# Fitting a minibinder to a muconolactone isomerase domain-containing protein

This site posed a mixed chemical problem: acidic side chains lay among alanines and other nonpolar residues on a helix, next to strand valines and a loop tryptophan. A binder had to cover greasy surface while accommodating charges that are costly to bury.

The target was a muconolactone isomerase domain-containing protein from Intrasporangiaceae: MKVLAISSNIGDTSALLADEAAEVDDLVRRGIALQVLVKADWSGAALLLEVPDLETARATVVALPIAAHGLTRFELTPVVEVPTPGSGDAGRAAEPRGHAG

The starting binder, a helical protein of 89 residues, was the first working design: SEEEEEEELKKALKLLEAAEKAKEKQRRMIYIYYAIMMMFQKNFKKLLDEDDKELLEELKEAVEAGSPSYRSILRRAIRAIRRKLRRRQ

Computed backbone of the complex, before any changes:
């Protein structure tokens, strides 16, 4: 199933961001994070997760360094892909595009 | 403290260098976005002069626009952080 995990940072995360980036990179390499987005105001991130269930999604994100130190809160929303008008007309689905690589 | 500031600069440099070395665009963008998230925080910005702040804005804008010039700006940012670390010795 796909789960959209959106974080909202609660405090200064600067000391943890190098470790966080490495762990998020690991989730991408393992195929667990299909897409990584950063909020436009830089106050958090969004991860599109491919996991068996919502409990696994929660366990994944609370183990990330910033959440494990209590400096962010994740909101988890199970999602399904729906083709978007216009972008799907060329035969391409509206899946997260950041996973071409 | 001076040791904490040096450590923050080293952590930022580690992220930027990981981005420069990454061969896959997605992995490169992860390190760049997290470096930007780090360096735009108020406490990190205190370590930067005005030219460095302008360079970070330039990097952020190029990344957001998907401009291929972001890679040359990334290299300039790496050199700027390295210069700051050298001056603290």
């Amino acid at each position: 199933m796909k789960v959209l995990a959106i974080s909202s940072n609660i405090g200064d995360t600067s000391a943890l961001l190098a470790d966080e980036a490495a762990e998020v990179d690991d989730l991408v390499r393992r195929g667990i994070a299909l897409q990584v987005l950063v909020k436009a105001d830089w106050s958090g991130a969004a991860l599109l997760l491919e996991v068996p269930d919502l409990e696994t999604a929660r366990a994944t994100v609370v183990a990330l360094p910033i959440a494990a130190h209590g400096l962010t809160r994740f909101e988890l929303t199970p999602v399904v892909e729906v083709p978007t008008p216009g972008s799907g007309d060329a035969g391409r689905a509206a899946e997260p595009r950041g996973h071409a690589g | 403290s001076e040791e904490e500031e040096e450590e923050e600069l080293k952590k930022a440099l580690k992220l930027l260098e990981a981005a420069e070395k990454a061969k896959e665009k997605q992995r490169r963008m992860i390190y760049i976005y997290y470096a930007i998230m780090m360096m735009f925080q108020k406490n990190f910005k205190k370590l930067l002069d005005e030219d460095d702040k302008e360079l970070l804005e330039e990097l952020k804008e190029a990344v957001e626009a998907g401009s291929p010039s972001y890679r040359s700006i990334l290299r300039r940012a790496i050199r700027a952080i390295r210069r700051k670390l050298r001056r603290r010795q």

All structures and binding outcomes here were computed predictions, with nothing measured experimentally.

## The central helix and its neighbours

The first variant, Y31->S, replaced a tyrosine on binder helix 2 that lay against target A21 and hydrogen-bonded to target D25. It underperformed badly in silico. No reliable binding arrangement emerged, suggesting that serine was too short to do either job.

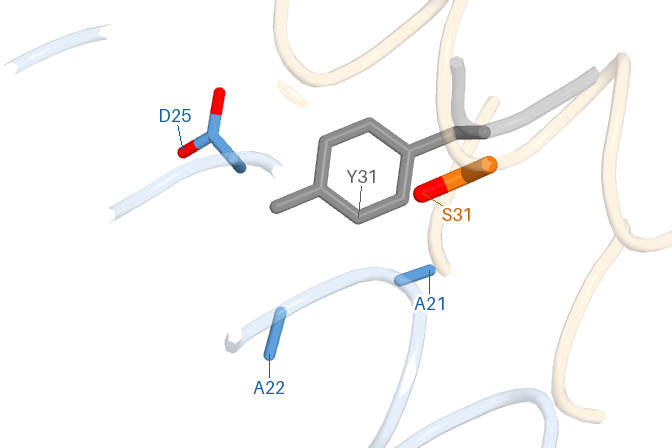
Y31->S beside target A21, A22 and D25, with the old side chain gray, the new one orange and target residues blue. These views use one predicted model apiece and draw its polar contacts as dashes; the text follows the consensus of the predictions, so the two can differ.

One turn away, R27->N replaced an arginine that formed a salt bridge with target D25, close to the like-charged target R29. This variant underperformed the working design. Asparagine still hydrogen-bonded to D25, but a neutral partner probably suited the carboxylate less well.

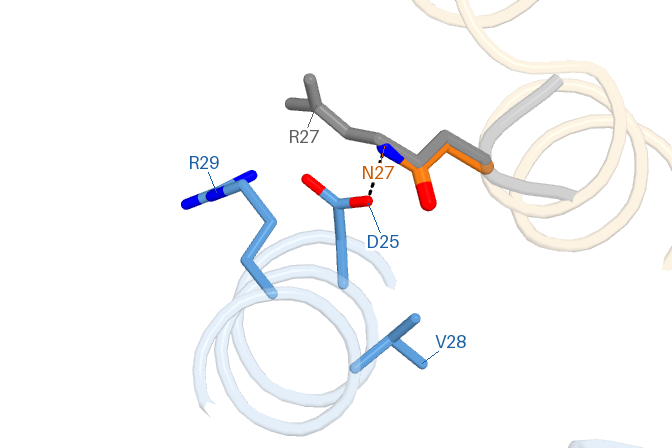
R27->N with target D25, V28 and R29.

I30->Y changed a helix 2 residue resting on target V28 and V36. The result fell far behind in silico. The complex became uncertain, perhaps because a large, polar-tipped ring fitted poorly against the valines.

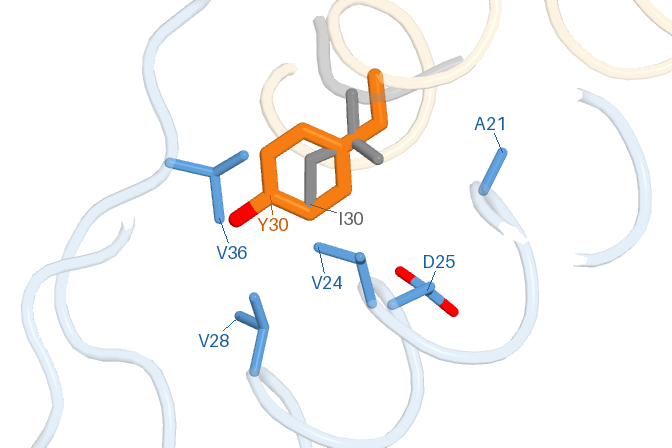
I30->Y among target A21, V24, D25, V28 and V36.

I36->W and Q41->R came together. Binder I36 touched target W42, while Q41, in the following loop, hydrogen-bonded to target T13 and contacted S14. The pair underperformed severely and gave no dependable placement. Added bulk may have mattered, but neither replacement could be singled out.

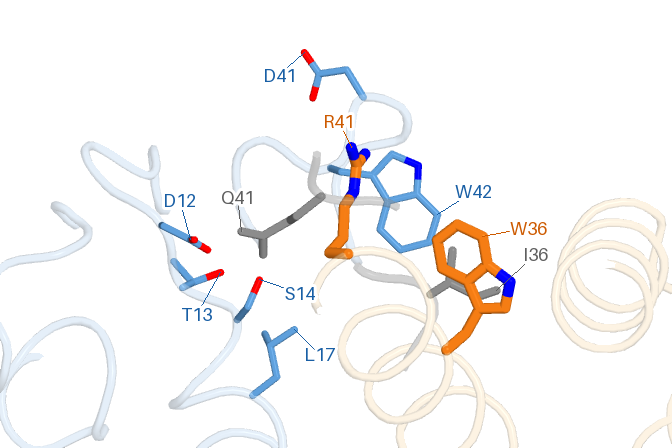
I36->W and Q41->R near target T13, S14 and W42.

K11->L and Y34->L altered a helix 1 lysine hydrogen-bonded to the backbone of target A15 and a helix 2 tyrosine covering target L17, E20 and A21. In silico, the variant greatly underperformed. It had no convincing bound position, which could have reflected either loss.

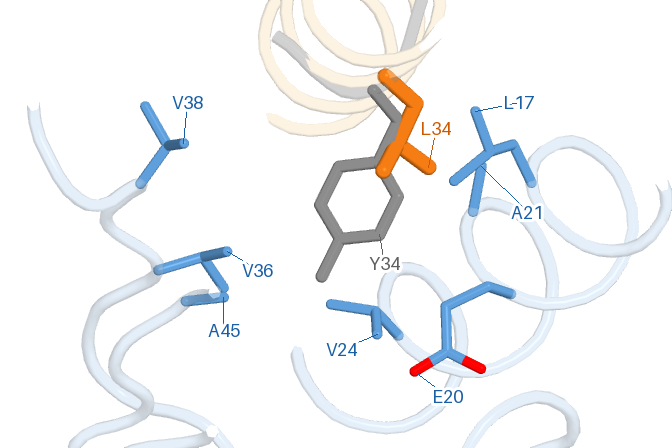
Y34->L with target L17, E20, A21 and nearby residues.

On binder helix 4, E64->G removed a side chain that only grazed target W42. The variant underperformed. Glycine made no consistent contact, and its flexibility may have destabilized the helix.

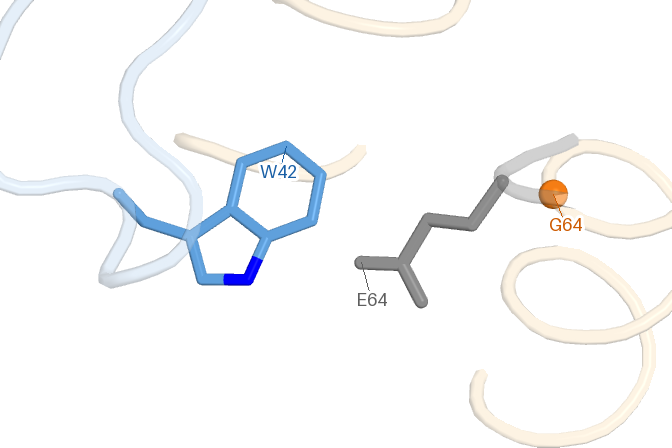
E64->G near target W42.

L15->R put a charge where a helix 1 leucine met target A18. The working design outperformed it by a wide margin. Docking became unreliable, plausibly because arginine suited this small nonpolar patch poorly.

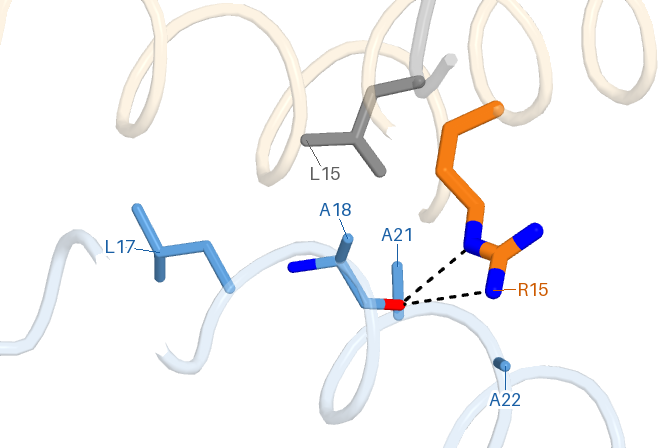
L15->R beside target L17, A18, A21 and A22.

M38->S shortened a helix 2 side chain spanning target S14 and L17. It underperformed heavily in silico. Serine reached only L17, and binder Q41 lost its bond to the backbone of target T13, so methionine probably helped seat this end of the helix.

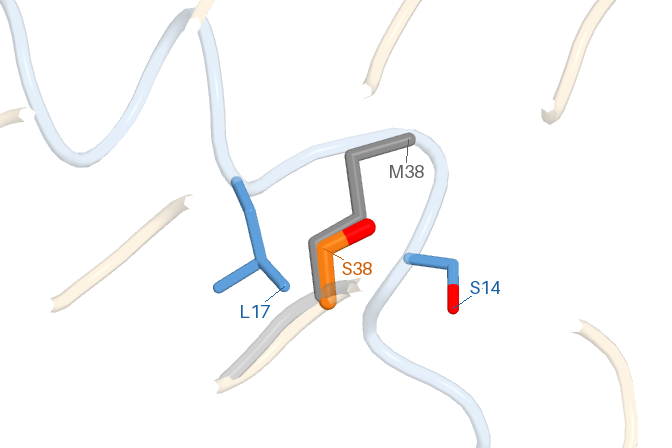
M38->S with target S14 and L17.

## Around the target's tryptophan and strands

With the starting sequence still the working design, I36->V trimmed the isoleucine lying against target W42. Predicted performance was essentially unchanged. Valine kept the contact, so the extra carbon seemed dispensable.

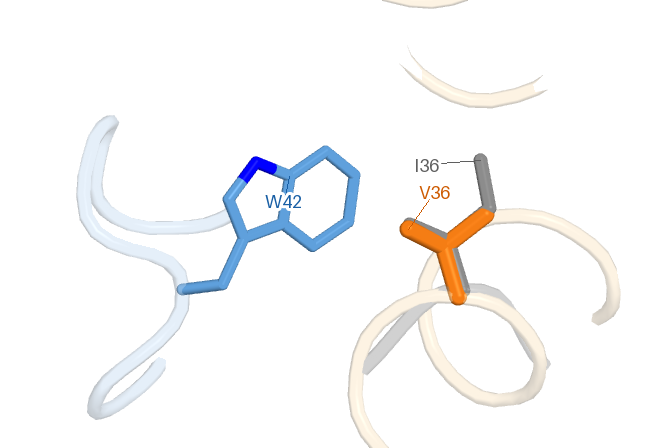
I36->V next to target W42.

I36->L changed the branching of that same isoleucine beside target W42. This variant outperformed the working design in silico and took its place. Leucine retained the contact and binder F40 joined it on the indole, although Q41 lost its bond to the target T13 backbone. Unlike isoleucine and valine, leucine is not beta-branched, which may have favored the helix and its local packing.

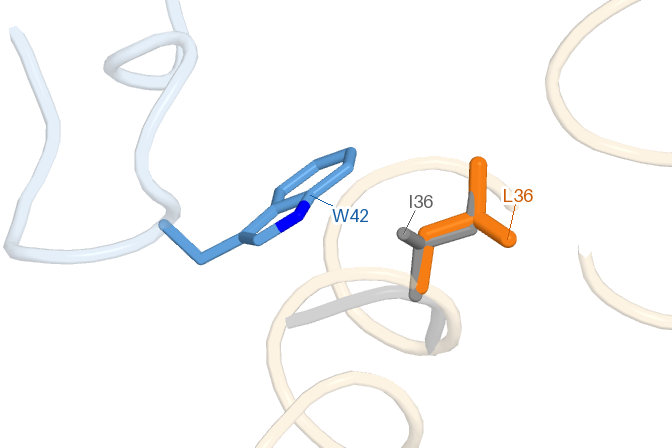
I36->L next to target W42.

E8->R and Y34->W changed a helix 1 glutamate skimming target S14 and the tyrosine now contacting target L17, E20, A21 and V38. Together they underperformed sharply. Arginine stayed marginal, while tryptophan also reached target V36 and A45, and binder K42 gained a salt bridge with target D12. These added contacts did not explain the decline, and neither replacement was tested alone.

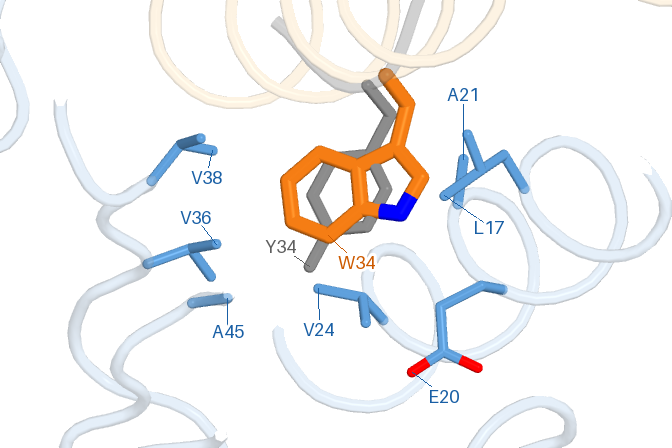
Y34->W among target L17, E20, A21, V36, V38 and A45.

F40->H and L74->V paired a change at the phenylalanine on target W42 with one in binder helix 5, which lacked a steady contact at that position. The variant outperformed in silico, and both replacements were carried forward. Histidine stayed against W42, and valine remained uninvolved. Binder E8 gained a hydrogen bond to target S14 as Q41 lost one to target T13. A more polar ring may have suited this edge, though either replacement could have been responsible.

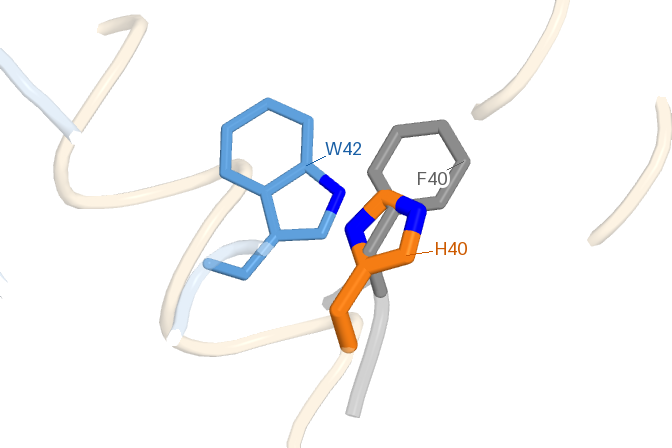
F40->H beside target W42.

## Along the target's helix and at the rim

R27->M removed the charge that paired with target D25 and sat near target R29. A large computed drop followed. Methionine touched both residues but could not form the salt bridge. Together with the asparagine result, this suggested that attraction to D25 outweighed repulsion from R29.

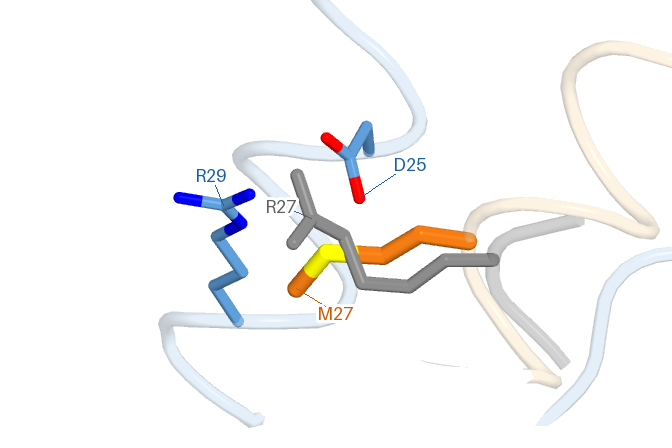
R27->M with target D25 and R29.

I30->F and K42->V replaced the isoleucine on target V28 and V36 and a helix 3 lysine whose backbone hydrogen-bonded to target D12. This combination substantially underperformed. Phenylalanine left target V28 for A21, V24 and D25 while keeping V36, and valine merely brushed target S14, without the D12 bond. The result echoed tyrosine at position 30, hinting at excess bulk, but the second replacement clouded that inference.

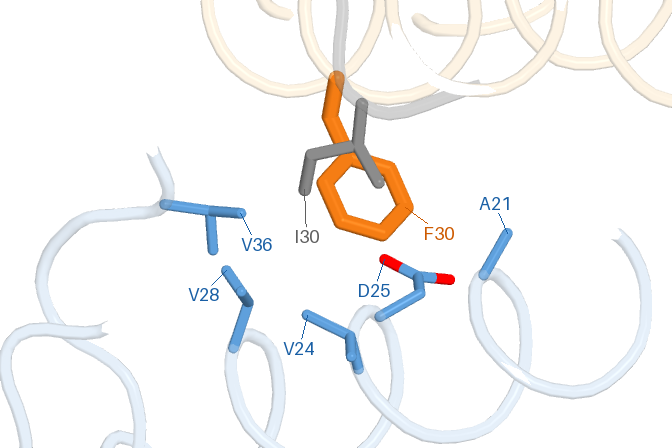
I30->F among target A21, V24, D25, V28 and V36.

E8->S and K60->V changed the glutamate hydrogen-bonded to target S14 and a helix 4 lysine lying on target W42. The variant roughly matched the working design and was not kept. Serine lost steady contact, valine still reached W42, and binder Q41 regained its bonds to target T13. Gains and losses may have cancelled.

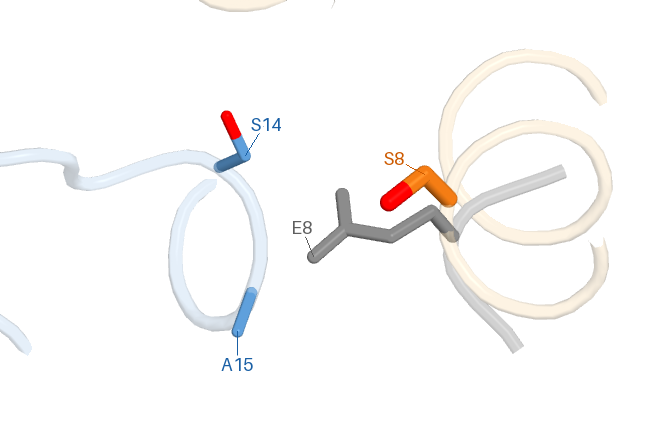
E8->S near target S14 and A15.

E64->Y placed a ring at a helix 4 position that by now had no lasting target contact. In silico, it underperformed by a long way. Tyrosine made no steady contact either, leaving the result unexplained by the interface.

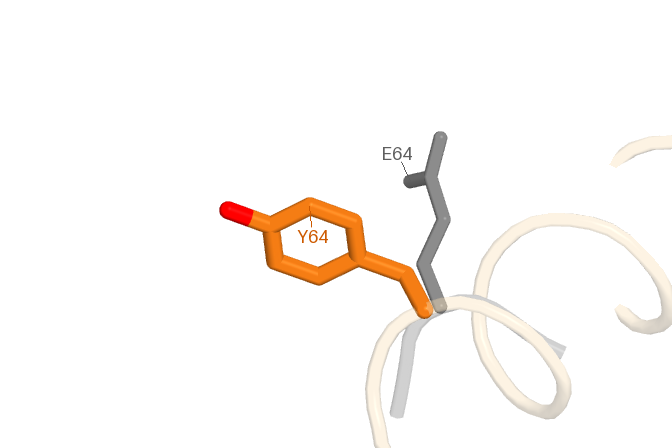
E64->Y, with no target residue close enough to draw.

L15->S exchanged the leucine over target A18 for a small polar residue. The working design outperformed this variant. Serine only grazed target A21, although binder M38 now reached A18. As with arginine, the likely cost was a lost nonpolar contact.

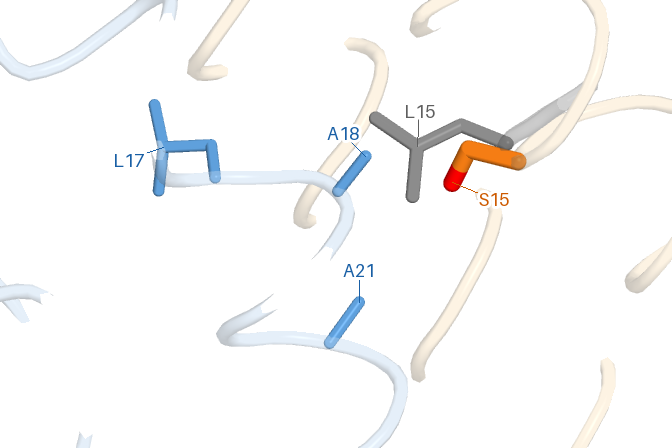
L15->S beside target L17, A18 and A21.

## Where the target's helix meets its loop

E8->L made a nonpolar replacement for the glutamate hydrogen-bonded to target S14. It outperformed in silico and became the working design. Leucine settled against target S14 and A15, while binder Q41 gained a hydrogen bond to the backbone of target W42 and binder Y33 lost contact with target V38. Covering these small residues apparently counted for more than the original polar bond.

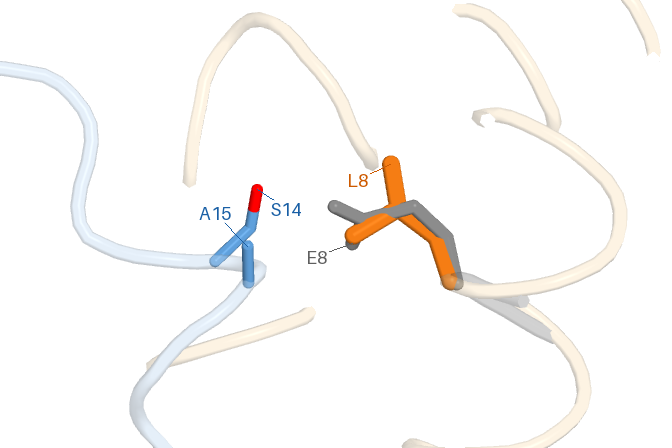
E8->L with target S14 and A15.

Q41->T shortened the loop residue that touched target S14 and bonded to the backbone of target W42. The outcome was about level, and glutamine stayed. Threonine kept only the S14 contact, but a new hydrogen bond from binder N43 to target D12 may have compensated.

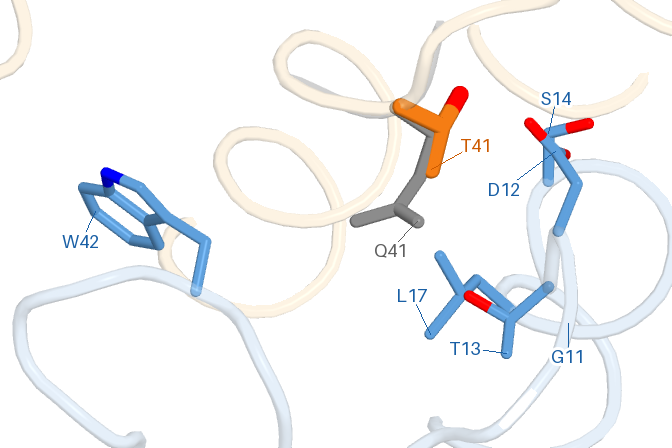
Q41->T near target D12, T13, S14 and W42.

## The interface as a whole

The best design carried E8->L, I36->L, F40->H and L74->V. It far outperformed the start in silico, and its interface was confidently predicted.

Its sequence was: SEEEEEELLKKALKLLEAAEKAKEKQRRMIYIYYALMMMHQKNFKKLLDEDDKELLEELKEAVEAGSPSYRSIVRRAIRAIRRKLRRRQ

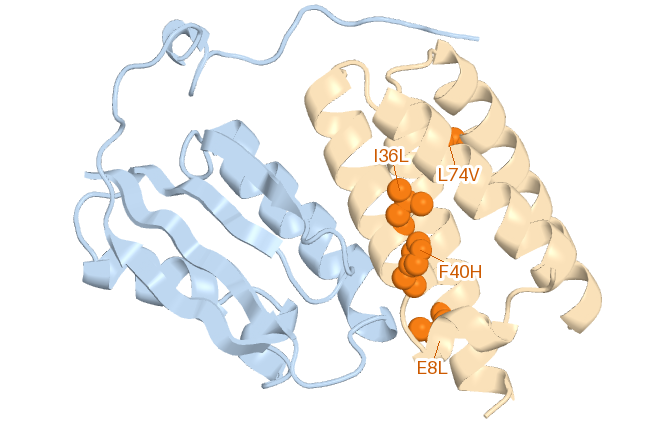
The final complex, with the target pale blue, the binder pale orange and side chains that differ from the start as orange spheres.

The predictions favored an interface carried by binder helix 2. Target D25 was best served by a positive R27 and a hydrogen-bonding aromatic Y31. Nearby, the preferred design used a compact aliphatic I30 against target V28 and a long, nonpolar M38 across target S14 and L17. It kept Y34 over target L17 and V38, though that position was only changed in pairs.

Around target W42, the predictions preferred leucine at binder position 36, accompanied by H40, which hydrogen-bonded to the tryptophan in the final model. Binder Y33, M37 and K60 completed that patch. On helix 1, leucines at 8 and 15 suited the small target residues S14, A15 and A18, while loop position 41 tolerated glutamine or threonine.

The predictions disfavored neutralizing R27, shrinking Y31 or M38 to serine, making L15 polar and, less certainly, putting aromatic bulk at position 30. They also favored keeping E64 over glycine or tyrosine, even though it hardly met the target.